# Mutational analysis of a minibinder against a cyanobacterial N-acetyltransferase domain

A helical leucine, contacted through both its side chain and its backbone, lay at the centre of the binding site on the target, an N-acetyltransferase domain-containing protein from Cyanobacteriota. All structures and binding outcomes described here were computed, and none was measured.

Target sequence: MKYSQIQFSQSLADIDLSQLQELFNLAAFWAKGRSIKDWGIALANSEPVISIWDRELLIGFARATSDGIYRATIWDVVIHPDYQGNGLGSKLVETVLSHPRMQKVERVYLMTTHQREFYEKIGFQVNNTTTMVLDNQSNFDAFVSEEICLQESL

Starting 87-residue binder: LDVFEGMSPADLKRLKKILAKAMKKAKKKRRALRAKGQKPPSGEGSFLSKKDRKEVAAILKANGVDPDSDRVQRQLAVLANILVAEQ

The predicted pose of the binder on its target:
């Protein structure tokens, strides 16, 4: 008798890129519209990559970038809305942290706007140091806008 | 997916055909196993049959690509997934 259908996977071969795109379109408005090819590039450069499955349905995802020694960042933590509130999120993050690429890293980072308390329960602390960001997409969009404006003024 | 950038066009085309067919078959099998509550085979090359792994390795070696590299195995899995998703 099978009472649990939820399975964790660390295999890139298991990833269904169409379902990954659909999951993020559903649950992660900040990352809506990511292309299949760009997901592939991101996954090829991430380790670990963890997926959670309820039978054939992708219901959770996380990835990390890590040098294996000094610094790592956890990215794109998502749980399908219908599966939230039952401990899968913390199990997912703990699975990432226990991976060989993560468990000996000096510092592990992530960014969150609305889930601070959740991550604090796992052991993360608010980082009081100043983080610097360069937003390449804004610079790219601004360049494209200037080109369009110049064409129209003619 | 830089490991494929130096491959001959003919070898890359053949490689893509093998990967797409194998991943499509593996995706169906994984769906069926998960529907029964069973765990699919793990590992980055698990979507390839023993015969296909041998043929893929030969193509890679002919193009100066190490088939045993973890980086190469990961990029093979990603390429296969892109090909199936874009069908």
């Amino acid at each position: 008798m099978k009472y649990s259908q939820i399975q964790f996977s660390q295999s890139l071969a298991d990833i269904d890129l169409s379902q990954l795109q659909e999951l993020f379109n559903l649950a992660a408005f900040w990352a809506k519209g990511r292309s299949i090819k760009d997901w592939g590039i991101a996954l090829a450069n991430s380790e670990p990559v963890i997926s959670i499955w309820d039978r054939e349905l992708l219901i959770g995802f996380a990835r990390a970038t890590s040098d294996g020694i000094y610094r790592a960042t956890i990215w794109d933590v998502v749980i399908h809305p219908d599966y939230q509130g039952n401990g899968l999120g913390s199990k997912l993050v703990e699975t990432v942290l226990s991976h060989p690429r993560m468990q000996k890293v000096e510092r592990v980072y992530l960014m969150t706007t609305h889930q601070r308390e959740f991550y604090e329960k796992i052991g993360f602390q608010v980082n009081n140091t100043t983080t610097m960001v360069l937003d390449n997409q804004s610079n790219f969009d601004a360049f494209v806008s200037e080109e369009i404006c110049l064409q129209e003024s003619l | 997916l830089d490991v494929f950038e130096g491959m001959s066009p003919a070898d890359l085309k053949r490689l893509k055909k093998i990967l797409a067919k194998a991943m499509k078959k593996a995706k169906k099998k994984r769906r069926a196993l998960r529907a029964k509550g069973q765990k699919p085979p793990s590992g980055e090359g698990s979507f390839l049959s023993k015969k296909d792994r041998k043929e893929v390795a030969a193509i890679l070696k002919a193009n100066g690509v190490d088939p045993d590299s973890d980086r190469v195995q990961r990029q093979l899995a990603v390429l296969a997934n892109i090909l199936v998703a874009e069908q």

The binder's third helix covered that leucine, target Leu12, and a neighbouring nonpolar surface. Its first helix presented arginines to target Asp14 and Glu56, and the following loop ran past target residues 7 to 13.

Each trial mutated the baseline, meaning the best design so far, and mutations were carried forward only after a predicted gain. Residues belong to the binder unless marked as the target's.

## Trial 1

Lys39Arg/Ser42Ala/Asn81Ala was predicted to be neutral. Asn81, in the third helix, had hydrogen-bonded to the backbone of target Leu12 and Ile15, whereas alanine kept only the packing against target Leu17. Those bonds were apparently dispensable or offset, perhaps by a new backbone bond from Gly43 to target Ser11.

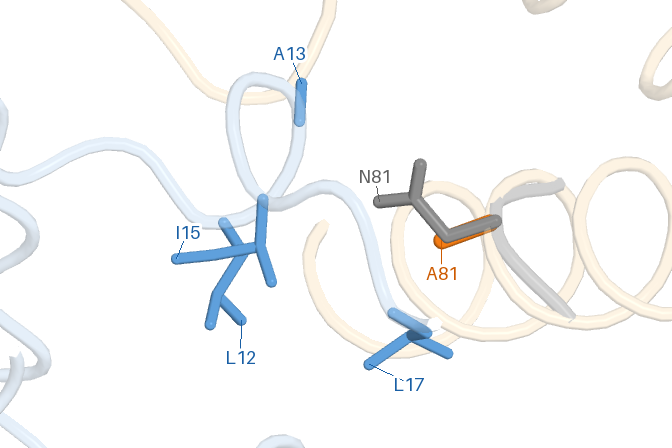
Asn81Ala is shown with the old side chain in gray, the new one in orange, and target Leu12, Ile15 and Leu17 in blue. In every panel, a dashed line is a polar contact in that particular model; the text counts only contacts that most of the models share.

## Trial 2

Arg31Leu/Arg34Gln/Glu86Tyr lowered predicted affinity. In the first helix, Gln34 bonded to the backbone of target Arg55 but gave up arginine's salt bridge to target Asp14, hydrogen bond to target Gln7 and packing against target Trp53, a plausible cause. Leu31 still met target Glu56, and Tyr86 rested on target Ile36.

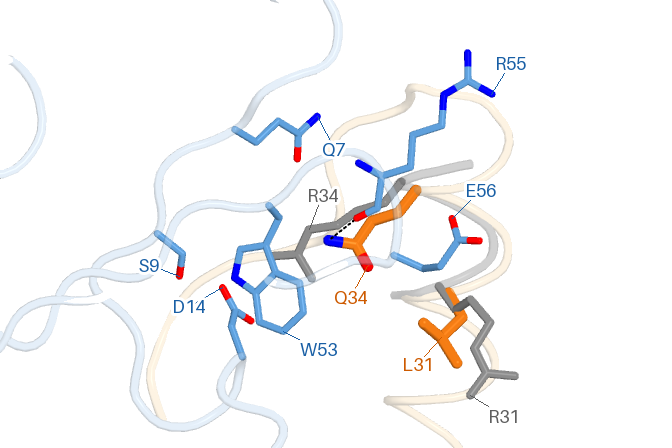
Arg34Gln and Arg31Leu are shown with target Gln7, Asp14, Trp53, Arg55 and Glu56.

## Trial 3

Ala77Arg/Asn81Phe produced a large predicted loss. Ala77 had fitted against target Leu12 and Ala13, where arginine found no stable contact. Phe81 traded backbone hydrogen bonds for wider nonpolar packing. The added bulk may have kept the third helix from seating closely.

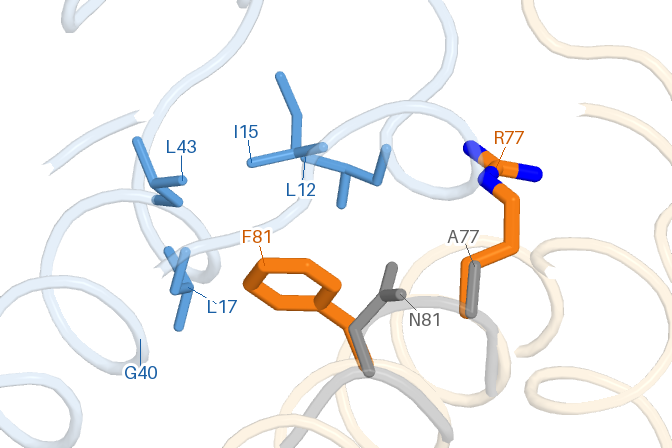
Asn81Phe and Ala77Arg appear near target Leu12, Leu17 and Leu43, with the old binder overlaid on the new pose.

## Trial 4

Arg34Tyr/Lys36His left predicted affinity about the same. Tyr34 lost the salt bridge to target Asp14 but still hydrogen-bonded to target Gln7 and lay against target Arg55, while His36 stayed off the interface. A charge at position 34 therefore seemed unnecessary.

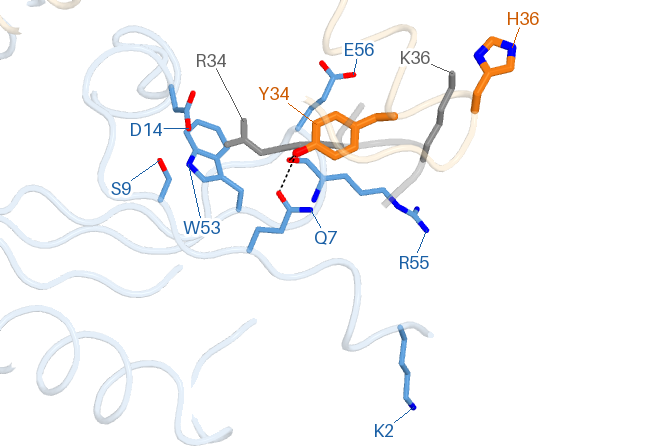
Arg34Tyr and Lys36His are shown with target Gln7, Asp14 and Arg55.

## Trial 5

Asp70Glu/Arg74Pro/Glu86Gln was predicted to be strongly deleterious. Arg74 had packed against target Leu12 and Glu47 and bonded to the backbone of target Leu43 and Ser46. Proline cannot donate such bonds and may also have distorted the third helix. Neither Glu70 nor Gln86 engaged the target, and Glu44 lost its bonds to the target backbone.

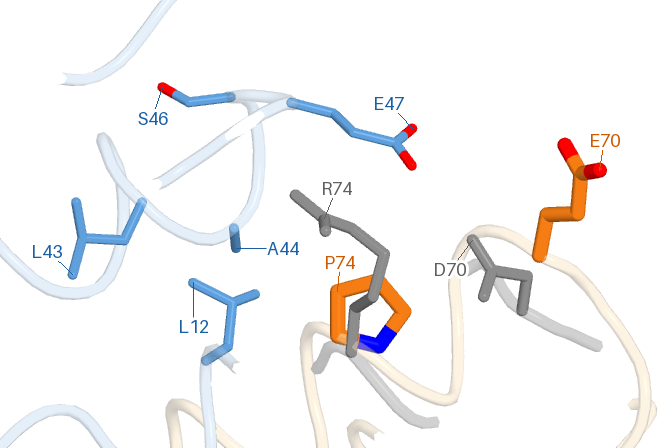
Arg74Pro and Asp70Glu are shown with target Leu12, Leu43, Ser46 and Glu47.

## Trial 6

Ile82Val/Ala85Tyr gave a predicted loss. Near the end of the third helix, the shorter Val82 no longer reached target Gly40. Tyr85 added packing against target Leu17 and Ser18 and a hydrogen bond to target Gln21. Close fit may have mattered more here than extra contacts.

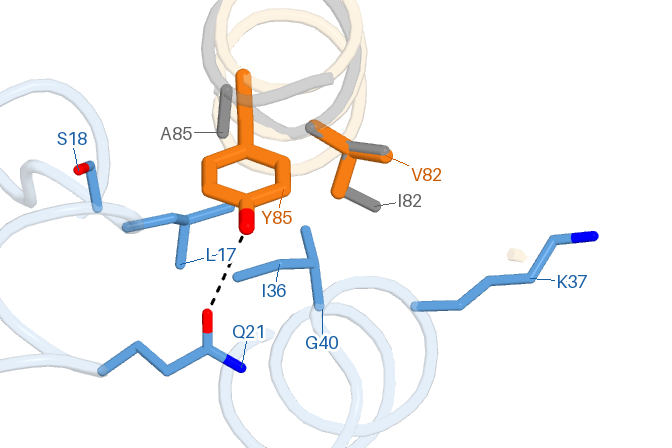
Ile82Val and Ala85Tyr are shown with target Leu17, Gln21, Ile36 and Gly40.

## Trial 7

Lys36Asn/Glu44Asp/Ser46Asp made little difference to predicted affinity. In the loop, the shorter Asp44 kept the bond to the backbone of target Leu12 but not to that of target Ala13, which Lys27 took up. Asn36 only grazed target Arg55, and Asp46 had no lasting partner.

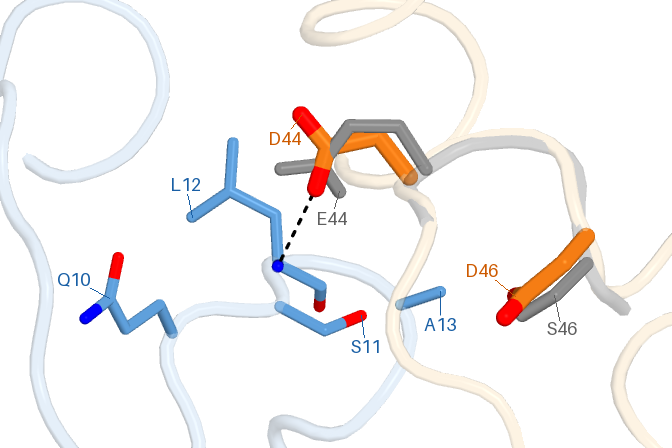
Glu44Asp and Ser46Asp are shown with target Ser11, Leu12 and Ala13.

## Trial 8

Arg30Glu/Phe47Leu/Arg74Tyr caused a large predicted loss. The binder could not be placed reliably, so its new contacts were unknown. Removing two arginines that had bonded to the target backbone, and putting an acid near target Asp14, were plausible causes.

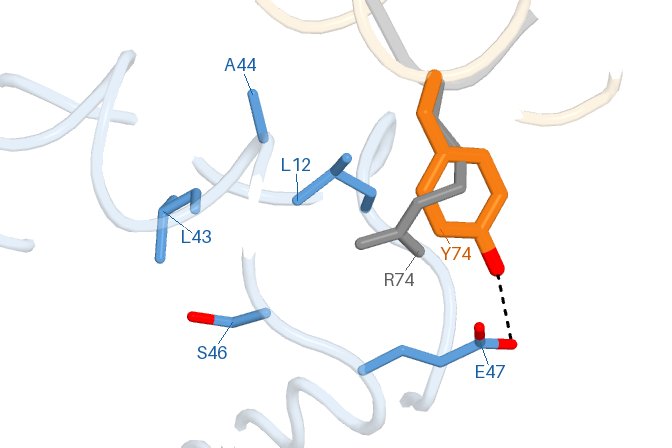
Arg74Tyr is shown with target Leu12, Leu43, Ser46 and Glu47.

## Trial 9

With Gly43Ser/Gln75Met, predicted affinity was lower. Both positions were peripheral, so their own contacts explained little. The adjacent Glu44 lost its bond to the backbone of target Ala13, possibly because replacing glycine changed the loop's shape.

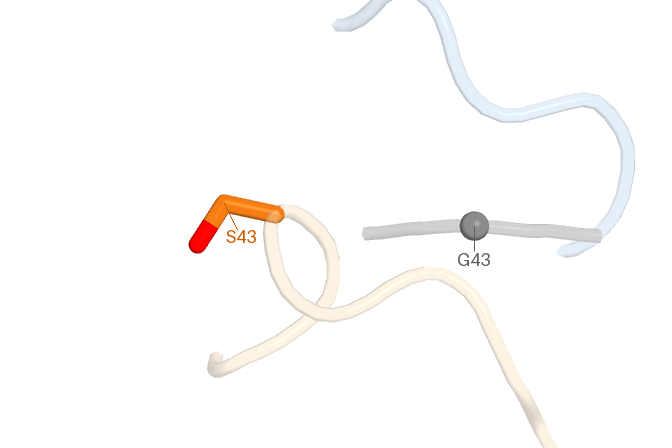
Gly43Ser is shown with the old binder overlaid on the new pose and no target residue close enough to draw.

## Trial 10

Arg30Lys/Glu86Tyr was predicted to be deleterious. Lys30 preserved the salt bridge to target Asp14 but not the bond to the backbone of target Ala13, and Arg34 lost its bond to target Gln7. Arginine's branched head can serve several partners at once, which may matter here, although Tyr86, against target Ile36, could also have contributed.

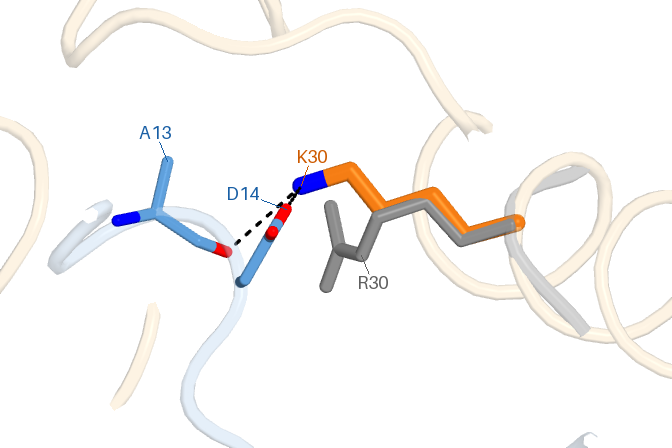
Arg30Lys is shown with target Ala13 and Asp14.

## Trial 11

Lys27Glu/Glu44Val/Val78Ile led to a predicted loss. Glu27 placed a negative charge beside target Asp16, and Val44 gave up glutamate's contacts with target Ser11, Leu12 and Ala13. Ile78 packed more widely, adding target Leu12 and Leu43, but any benefit was apparently outweighed.

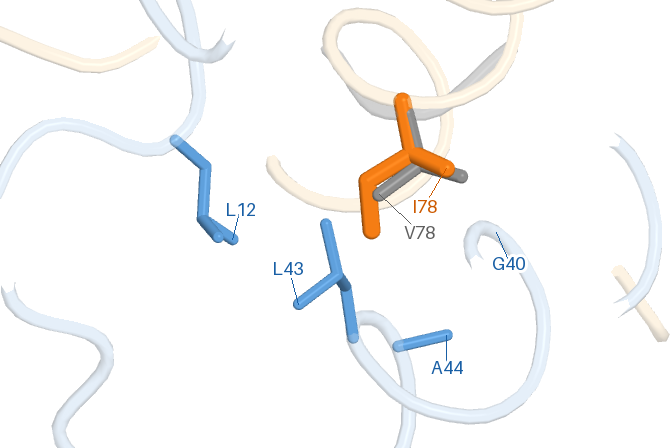
Val78Ile is shown with target Leu12, Gly40, Leu43 and Ala44.

## Trial 12

Glu44Asp/Val78Leu/Ala85Met sharply lowered predicted affinity. Leu78 and Met85 each reached new residues, but positions 78 and 82 both lost target Gly40, and Ile82 also left target Leu17. Since Asp44 had been tolerated in trial 7, crowding along the third helix was the likelier cause.

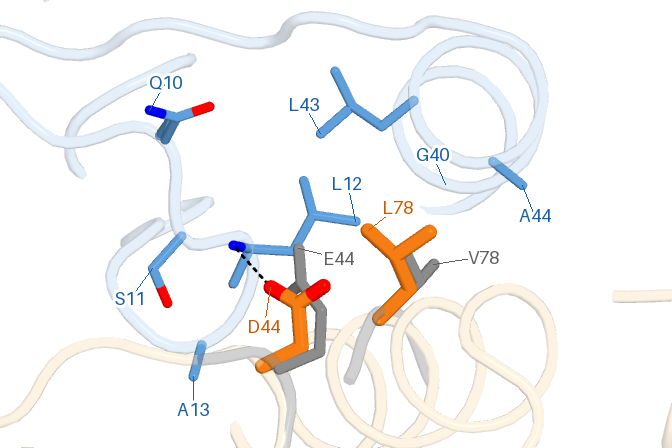
Glu44Asp and Val78Leu are shown with target Leu12, Gly40, Leu43 and Ala44.

## Trial 13

Lys36Phe/Arg74Val was predicted to be deleterious. Val74 packed against target Leu12 and Ala44 but could not replace arginine's hydrogen bonds to the target backbone. As Phe36 only brushed target Arg55, the result suggested that position 74 needed polar reach as well as packing.

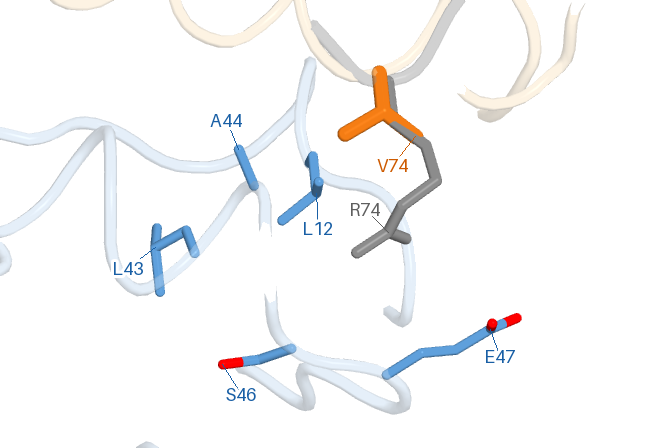
Arg74Val is shown with target Leu12, Leu43, Ala44 and Ser46.

## Trial 14

Arg30Glu/Gly43Leu/Ala85Glu brought a large predicted loss. Glu30 faced target Asp14, and Glu85 approached target Asp16. The salt bridges from positions 30 and 34 both disappeared. Repulsion from this acidic stretch probably outweighed the new hydrogen bonds made by Glu85 and the Leu43 backbone.

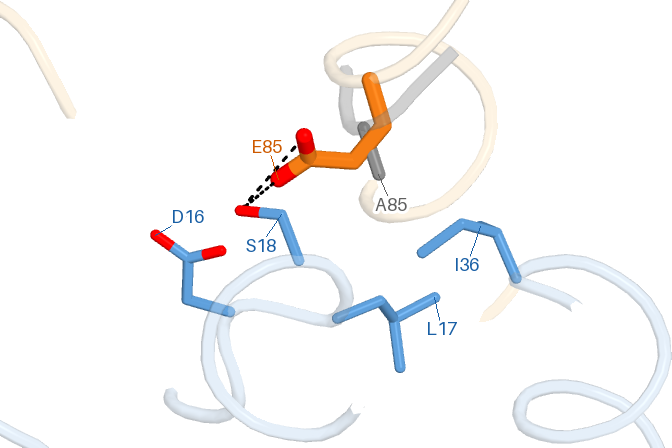
Ala85Glu is shown with target Asp16, Ser18 and Ile36.

## Trial 15

For Arg34Gln/Phe47Leu, predicted affinity was lower. As in trial 2, Gln34 lost target Gln7, Asp14 and Trp53. Because tyrosine had been tolerated there, reaching target Gln7 may have mattered more than charge. Leu47 also gave up a glancing contact with target Ala13, and Glu44 lost its bond to target Leu12.

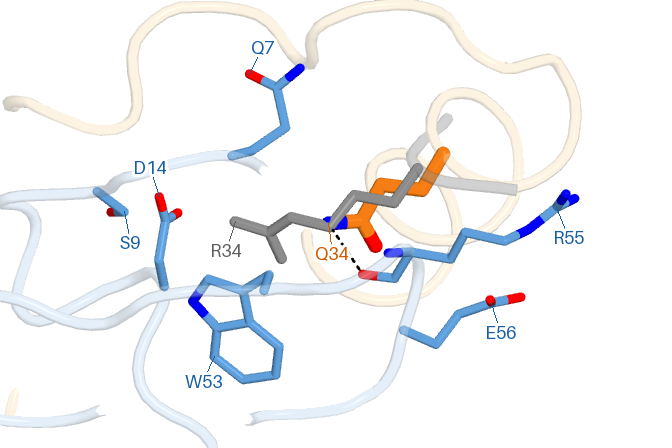
Arg34Gln is shown with target Gln7, Asp14, Trp53 and Arg55.

## Trial 16

Glu44Asp/Asp70His/Asn81Ala gave a predicted gain and replaced the starting design as the baseline. Asp70, in the third helix, had sat near the like-charged target Glu47, whereas His70 hydrogen-bonded to it and packed against it. Asp44 still held target Leu12, and Ala81 target Leu17. Both had appeared in neutral trials, so His70 was the likeliest contributor, although it was not tested alone.

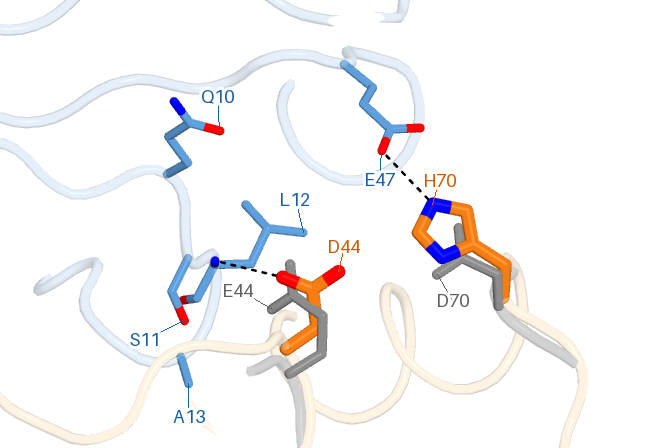
Glu44Asp and Asp70His are shown with target Leu12, Ala13 and Glu47.

## Trial 17

Lys39Arg/Gly45Leu was predicted to be beneficial and was carried forward. Lys39 had only skimmed target Gln7, while Arg39 bonded to the backbone of target Phe8. However, Arg39 had also featured in neutral trial 1. Leu45 made no stable target contact but may have restricted the loop, so the source of the gain remained unclear.

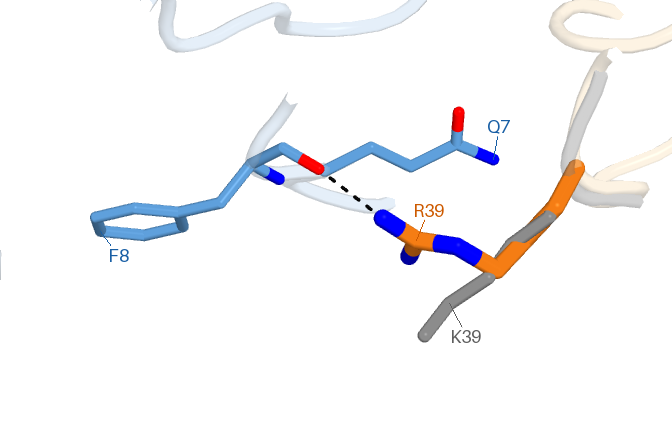
Lys39Arg is shown with target Gln7 and Phe8.

## Trial 18

Ala20Leu/Arg31Tyr/Leu76Val raised predicted affinity and became the baseline. Tyr31 gave up a salt bridge to target Glu56 but kept that packing, added target Trp53, and hydrogen-bonded to target Asp16 and Gln19. A ring bearing a hydroxyl seemed suited to this mixed surface. Leu20 and Val76 lay off the interface, though indirect effects were possible.

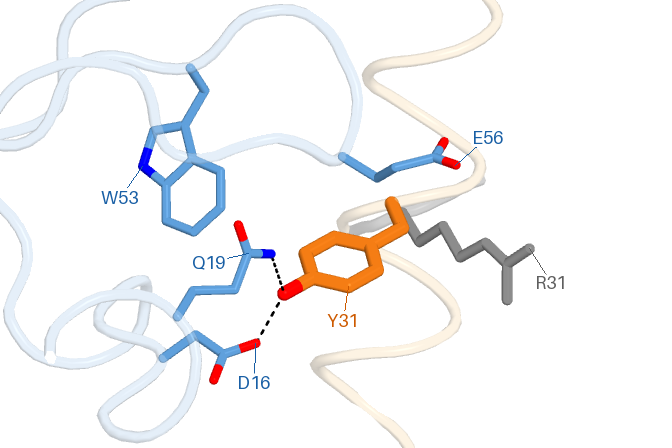
Arg31Tyr is shown with target Asp16, Gln19, Trp53 and Glu56.

## The final design

The best design combined Ala20Leu/Arg31Tyr/Lys39Arg/Glu44Asp/Gly45Leu/Asp70His/Leu76Val/Asn81Ala. Its predicted affinity was far higher than at the start, and its interface was modelled with confidence.

Final sequence: LDVFEGMSPADLKRLKKILLKAMKKAKKKRYALRAKGQRPPSGDLSFLSKKDRKEVAAILKANGVDPDSHRVQRQVAVLAAILVAEQ

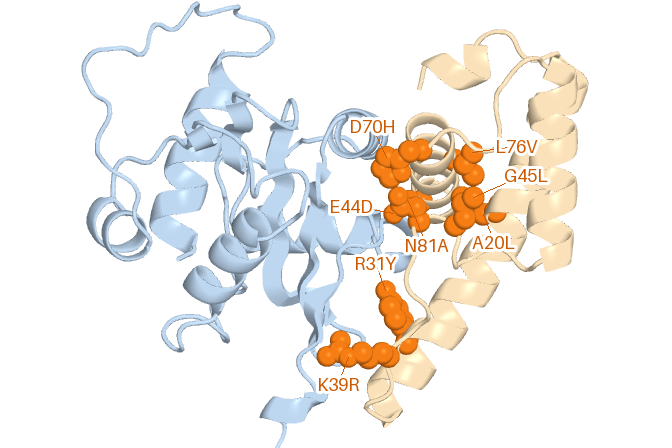
The final complex is shown with the target in pale blue, the binder in pale orange and the mutated side chains as orange spheres.

## What the target wants from a binder

On the first helix, the predictions favored Arg30 against target Ala13 and Asp14, Tyr31 between target Asp16 and Trp53, and a long hydrogen-bonding side chain at position 34, arginine or tyrosine, reaching target Gln7. In the loop, they favored Gly43 and either acid at position 44 to engage the backbone of target Leu12.

On the third helix, they favored His70 beside target Glu47 and Arg74 spanning target Leu12 and the backbone of target Ser46. Alanines at 77, 81 and 85, with Val78 and Ile82, fitted the nonpolar surface formed by target Leu12, Leu17, Ile36 and Gly40.

Although every mutation was tested in combination, the predictions argued against added bulk on that helical face, new acids near target Asp14 or Asp16, glutamine at position 34, and replacement of Arg30 or Arg74.